Engineer: Which surface does this minibinder cover on its target, a response regulator from Bacteroidota?

The target sequence is MKGKSDQPLVLVIDDSNTNVVLLDAILNDKGIRVKTALNVMEAEQIMDDELPDLILLDLLMPKINGYDFLKKLKSDPQKKDIPVIVVTAVSDHENLQHTLELGAISYFIKPIDIQELISKVQQVLHIS

The starting binder is GSPSIDREVFQEILARLAERKPELLDELMNLEKSPTAIEFYRKYRPEFREVMREYFAEQAAAAQ

Backbone model:
Amino acid sequence: MKGKSDQPLVLVIDDSNTNVVLLDAILNDKGIRVKTALNVMEAEQIMDDELPDLILLDLLMPKINGYDFLKKLKSDPQKKDIPVIVVTAVSDHENLQHTLELGAISYFIKPIDIQELISKVQQVLHIS
Amino acid sequence: GSPSIDREVFQEILARLAERKPELLDELMNLEKSPTAIEFYRKYRPEFREVMREYFAEQAAAAQ
């Protein structure tokens, strides 16, 4: 039975202050702990301290290849089982299919329906 | 680059917060580009949460 443990932790990786602030506030309102990273280095530092229960990852970050980072996550035995939801402006079918082949469990194309994202996050974290 | 997940929502939240706390207007106007936006958000998280809760409650009511 789930629900005996501490609040779940979501790591949001997006280089936009607007996006990380909004997602932090929305998810915190639902009782979800959030840590935010504006780049891969911050994300790695956060995960060295505490592994998240879910990662929300933007693929389109300047100077950072989100696809390479996703591959890195899924090749690491300690991180490969962490679910990854991609939230991205990339909308062409081949790139989205590639994301799923690399191991993301789902994707959302920006601009997103915030309620759909919350519902998916709650589903993945087994909360309601 | 990361387009905003919903820039219009974010701008409306900031406008509402500025109405409640006009002394923060300059910081709110520059928040999107600020390297310390997260620290600012965390300092005023209760106020942000209140405004966001109200905003989304209004949006849910309008959708009916």

Analyst: It covers one helix, roughly N17 to D29, and a neighbouring patch around I112 and I114. All structures and outcomes here are computed, so experiments might show something different.

Engineer: The first step is V9F, in the binder's first helix, where valine grazes target L22.

Analyst: The mutant is expected to be a much stronger binder and becomes the incumbent, the best design so far. F9 rests against target L22 and I114, probably bridging a hydrophobic gap too wide for valine.

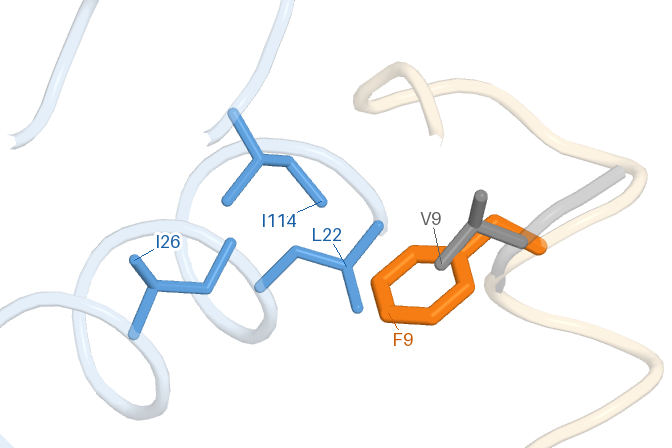
V9F beside target L22, I26 and I114, with the old side chain gray, the new one orange and target residues blue. Here and below, any dashes link polar atoms that lie close in one sampled model; the description keeps to bonds found in a majority of the models.

Engineer: What about L31R/S34A/R42K? Binder L31 brushes target N17, the S34 backbone hydrogen-bonds to N17, and R42 hydrogen-bonds to target T36.

Analyst: The trio is predicted to be strongly deleterious. No reliable pose emerges, and no single mutation can be blamed.

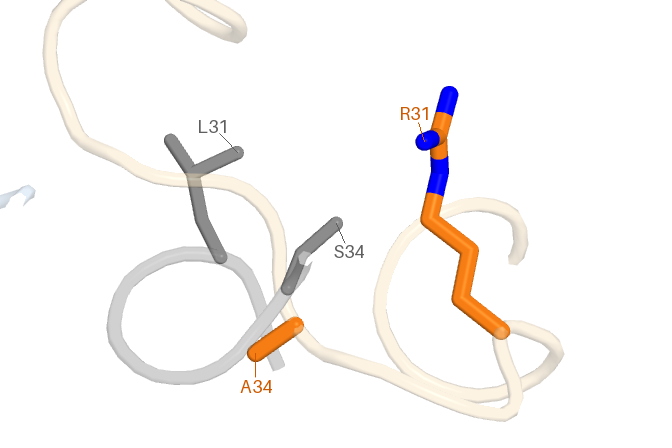
S34A and L31R laid onto the earlier pose, with no target residue near enough to draw.

Engineer: And E32D/Y41K? Binder E32 hydrogen-bonds to target N17 and T18, while Y41 lies over V21, D24 and A25, hydrogen-bonding to the last two.

Analyst: A far weaker binder is expected, with no dependable placement. Losing tyrosine's broad ring may matter, but the shorter acid could too.

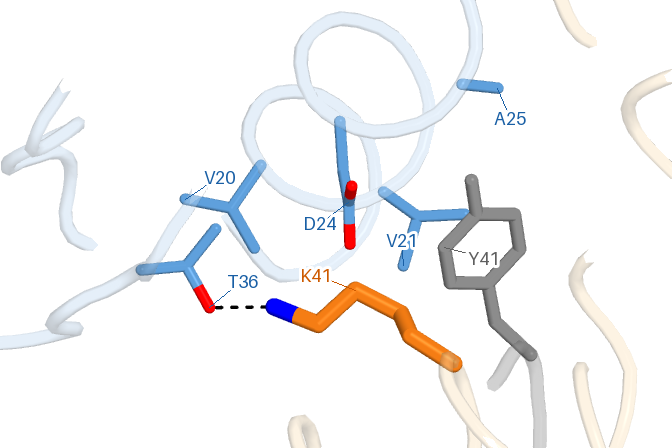
Y41K near target V20, V21, D24, A25 and T36.

Engineer: F10L changes a first-helix ring that sits against target T18, V21 and L22.

Analyst: That is predicted to be highly deleterious. Leucine keeps T18 and L22 but misses V21, and binder Y41 loses its hydrogen bond to D24. The ring apparently supplies reach that leucine lacks.

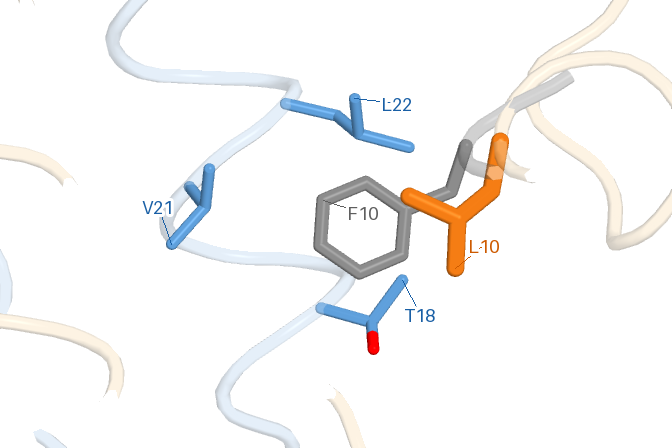
F10L with target T18, V21 and L22.

Engineer: S4R is in the binder's N-terminal loop, where serine touches target P111.

Analyst: It is predicted to be beneficial and is carried forward. Arginine lies along P111, I112 and D113 and hydrogen-bonds to the P111 backbone, so its length and polar tip both seem useful. Binder R42 and R49 gain salt bridges to target E42 and D24, while two backbone bonds to N17 disappear.

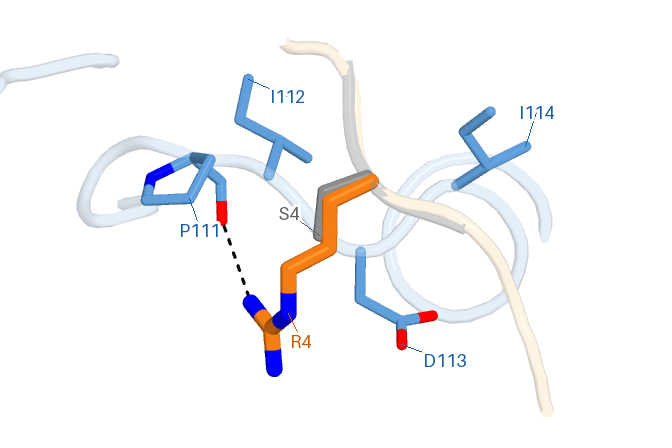
S4R with target P111, I112, D113 and I114.

Engineer: R4K/R45A/F48W replaces that arginine and two third-helix residues: R45, against target D24, and F48, against V21.

Analyst: This variant is expected to be a weaker binder. K4 loses the P111 hydrogen bond and the D113 contact, A45 makes no lasting contact, and W48 still meets V21. Positive charge alone may be insufficient at position 4, though lysine is not tested separately.

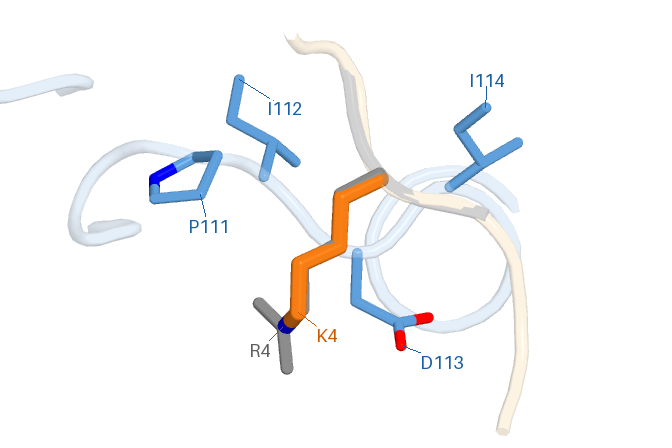
R4K with target P111, I112, D113 and I114.

Engineer: How about S2Y? This loop serine hydrogen-bonds to target D113 and the Q115 backbone.

Analyst: It is predicted to be neutral, so the incumbent stays. Tyrosine leans on I114 and Q115, perhaps offsetting the lost hydrogen bonds.

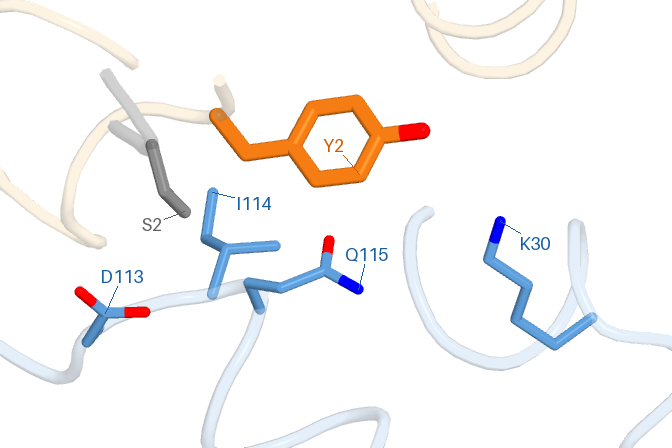
S2Y near target K30, D113, I114 and Q115.

Engineer: Take R4L/F10Y/I13V. Binder R4 spans target P111 to D113, F10 covers T18, V21 and L22, and I13 touches L22.

Analyst: The set is predicted to be severely deleterious, and its pose is uncertain. Removing arginine's polar tip, adding a hydroxyl near hydrophobic residues and shortening I13 could each contribute.

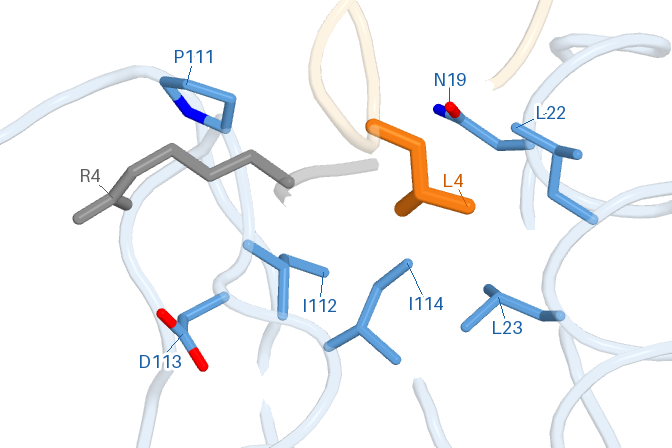
R4L laid onto the earlier pose, near target N19, L22, L23 and P111 to I114.

Engineer: R4M/R45H/F56H alters R4 on that same target loop, R45 against D24, and third-helix F56 against I26, D29, I114 and I118.

Analyst: It is expected to be a much weaker binder. With no trustworthy pose, the contacts cannot show why.

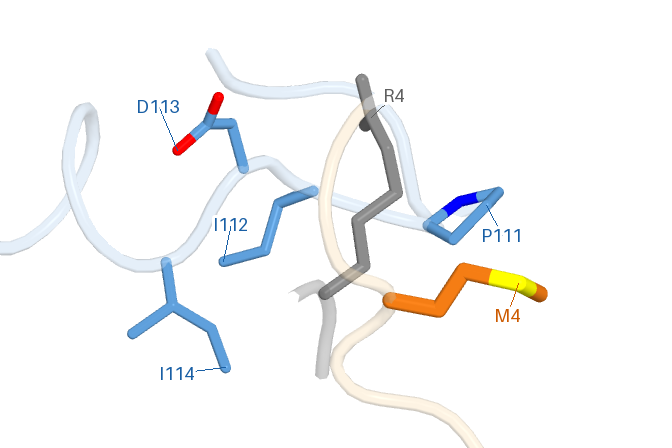
R4M near target P111, I112, D113 and I114.

Engineer: And P3Y? This loop proline nestles against target I114, and their backbones share a hydrogen bond.

Analyst: The mutation is predicted to be strongly deleterious. The backbone bond survives, but the I114 packing goes, as do the R42 and R49 salt bridges, while bonds to N17 return. Tyrosine may be too bulky here, though the contacts leave the size of the drop unexplained.

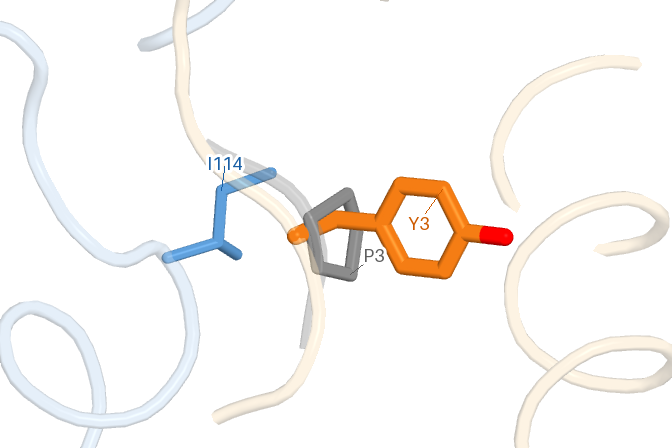
P3Y beside target I114.

Engineer: What does R45H/F56H do with R4 retained? Binder R45 meets target D24, and F56 meets I26, D29, I114 and I118.

Analyst: Again, a far weaker binder is expected. H45 only skims D24 and N28, and H56 keeps just D29. A polar ring plausibly suits the three isoleucines poorly, although both mutations may contribute.

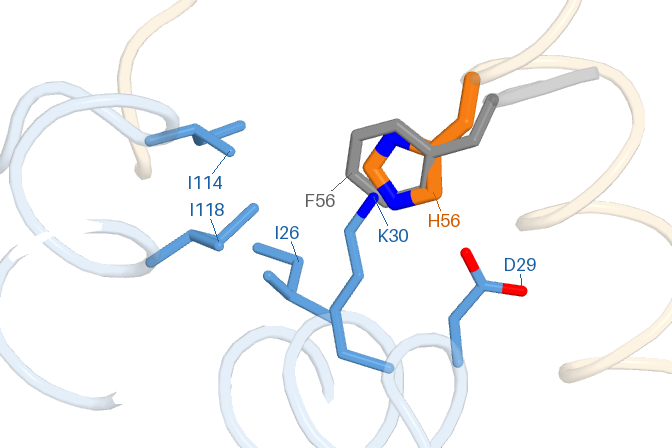
F56H with target I26, D29, K30, I114 and I118.

Engineer: In F10W/Y41L/F56K, the old residues touch target T18, V21 and L22; N17 and V21; and that isoleucine-rich patch, respectively.

Analyst: Together they are predicted to be highly deleterious. W10 misses V21, and L41 contacts V21 and D24. K56 gives up the isoleucines and approaches target K30, so repulsion may add to the lost packing.

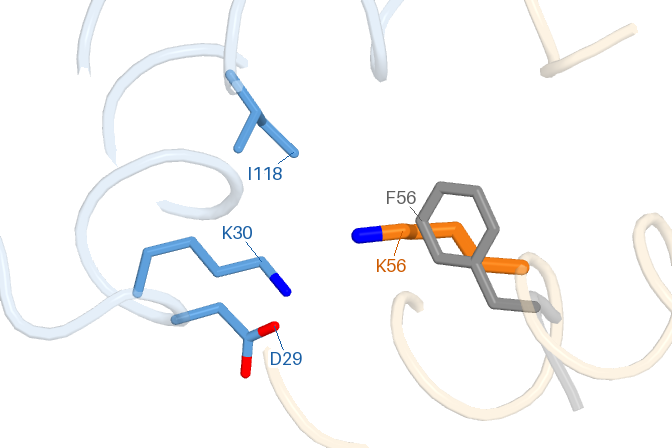
F56K near target D29, K30 and I118, with the old binder laid onto the new pose.

Engineer: Consider D6T/I38L. The binder's loop residue D6 grazes target L22 and P111, and its third-helix I38 contacts target N17 and L38.

Analyst: The pair is predicted to be beneficial and becomes the incumbent. T6 settles on P111, and binder L38 meets target V20 and L38. The backbones of binder L31, E32 and S34 bond to N17, while the R42 and R49 salt bridges go. Removing a charge beside hydrophobic residues may help, as may leucine's different branching.

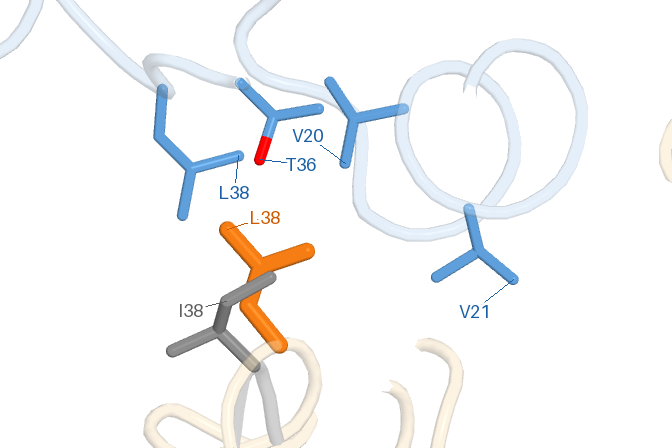
I38L near target V20, V21, T36 and L38, with the old binder laid onto the new pose.

Engineer: S2P replaces the serine that hydrogen-bonds to target D113 and the Q115 backbone.

Analyst: The effect is predicted to be neutral, and serine stays. Proline only brushes D113, suggesting those bonds count for little.

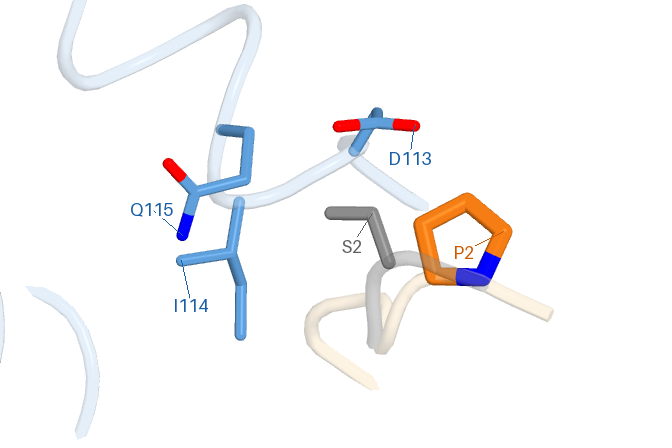
S2P with target D113, I114 and Q115.

Engineer: And S2P/P3L/P35G? Besides that serine, it changes P3, backbone-bonded to target I114, and P35, a loop residue without lasting target contact.

Analyst: This too is predicted to be neutral and is not kept. L3 preserves the backbone bond, while G35 grazes N17. Binder F48 gains target L22 and A25, perhaps balancing three lost backbone bonds to N17.

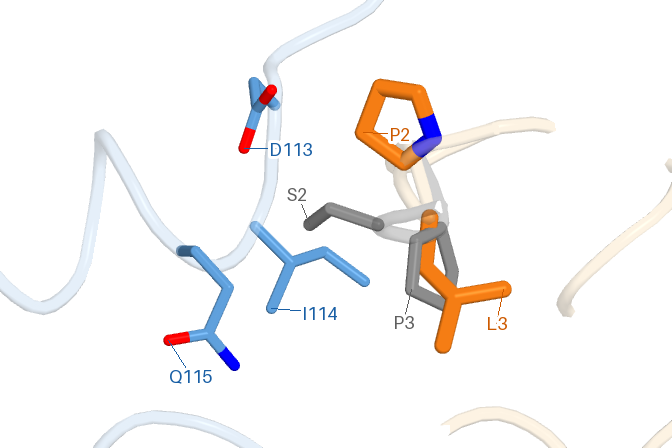
P3L and S2P near target D113, I114 and Q115.

Engineer: K21R changes a binder loop residue with no persistent target contact.

Analyst: It is expected to be neither a stronger nor a weaker binder, so lysine remains. Arginine also stays clear of the target, which probably explains it.

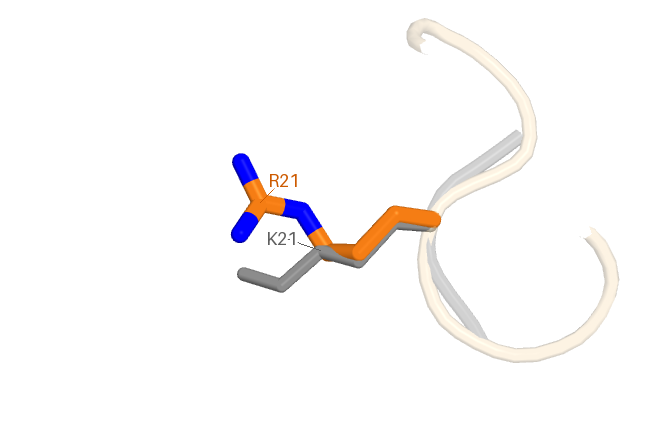
K21R, with no target residue close enough to show.

Engineer: What about F56M? In the incumbent, this ring rests on target I114.

Analyst: A weaker binder is expected. Methionine scarcely reaches I114, and three backbone bonds to N17 vanish. A flexible hydrophobic chain seems a poor substitute for the flat ring.

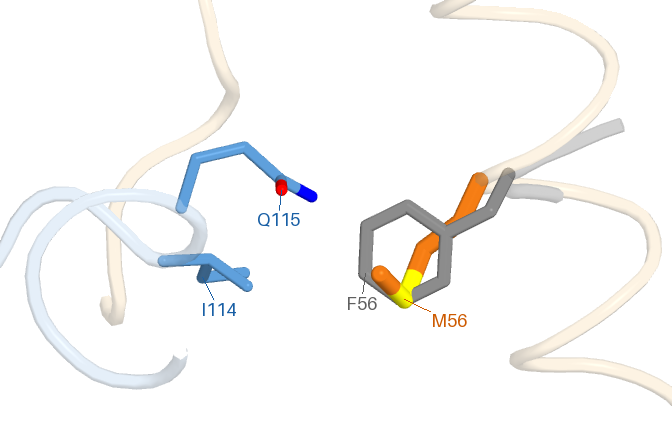
F56M beside target I114 and Q115.

Engineer: Then P3L/R45A/P46D: binder P3 has its backbone bond to target I114, R45 forms a salt bridge with D24, and P46 has no stable target contact.

Analyst: The combination is predicted to be beneficial and is kept. L3 retains the bond, and neither A45 nor D46 holds the target, but binder F48 gains L22 and A25, and R49 gains A25. Removing a proline from the third helix may let it seat better, though no mutation is isolated.

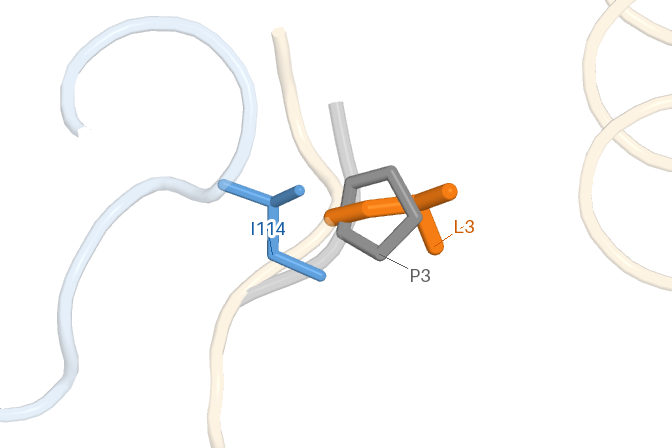
P3L beside target I114.

Engineer: Which design is best overall?

Analyst: That one, carrying P3L/S4R/D6T/V9F/I38L/R45A/P46D. It has a confidently modelled interface and is expected to be a much stronger binder than the start.

Its sequence is GSLRITREFFQEILARLAERKPELLDELMNLEKSPTALEFYRKYADEFREVMREYFAEQAAAAQ

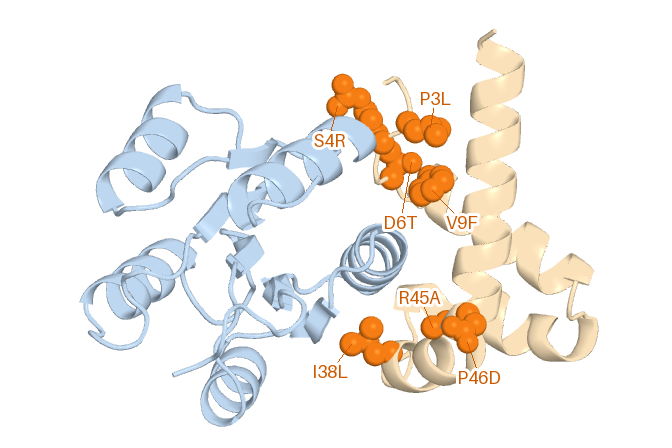
The final complex, with the target pale blue, the binder pale orange and side chains changed from the start as orange spheres.

Engineer: So what does this target want from a binder?

Analyst: The predictions favor hydrophobic coverage of target V21, L22, A25, I26 and I114, with phenylalanine at binder positions 9, 10 and 56, supported by I5, F48 and M52. They favor an N-terminal loop whose backbone pairs with target I112 and I114, with arginine at position 4 reaching the P111 backbone.

The favored design also has T6 on target P111, leucine at 38 beside V20, Y41 hydrogen-bonded to D24, R53 paired with D29, and backbone bonds to N17, though their separate contributions are unresolved. Binder positions 2 and 21 appear tolerant, and the salt bridge from position 45 seems dispensable.

The predictions argue against tyrosine at 3, leucine at 10 and methionine at 56. Less certainly, since these come in combinations, they also disfavor replacing R4 or Y41, and putting polar or positive side chains at 56, near the target's isoleucines and K30.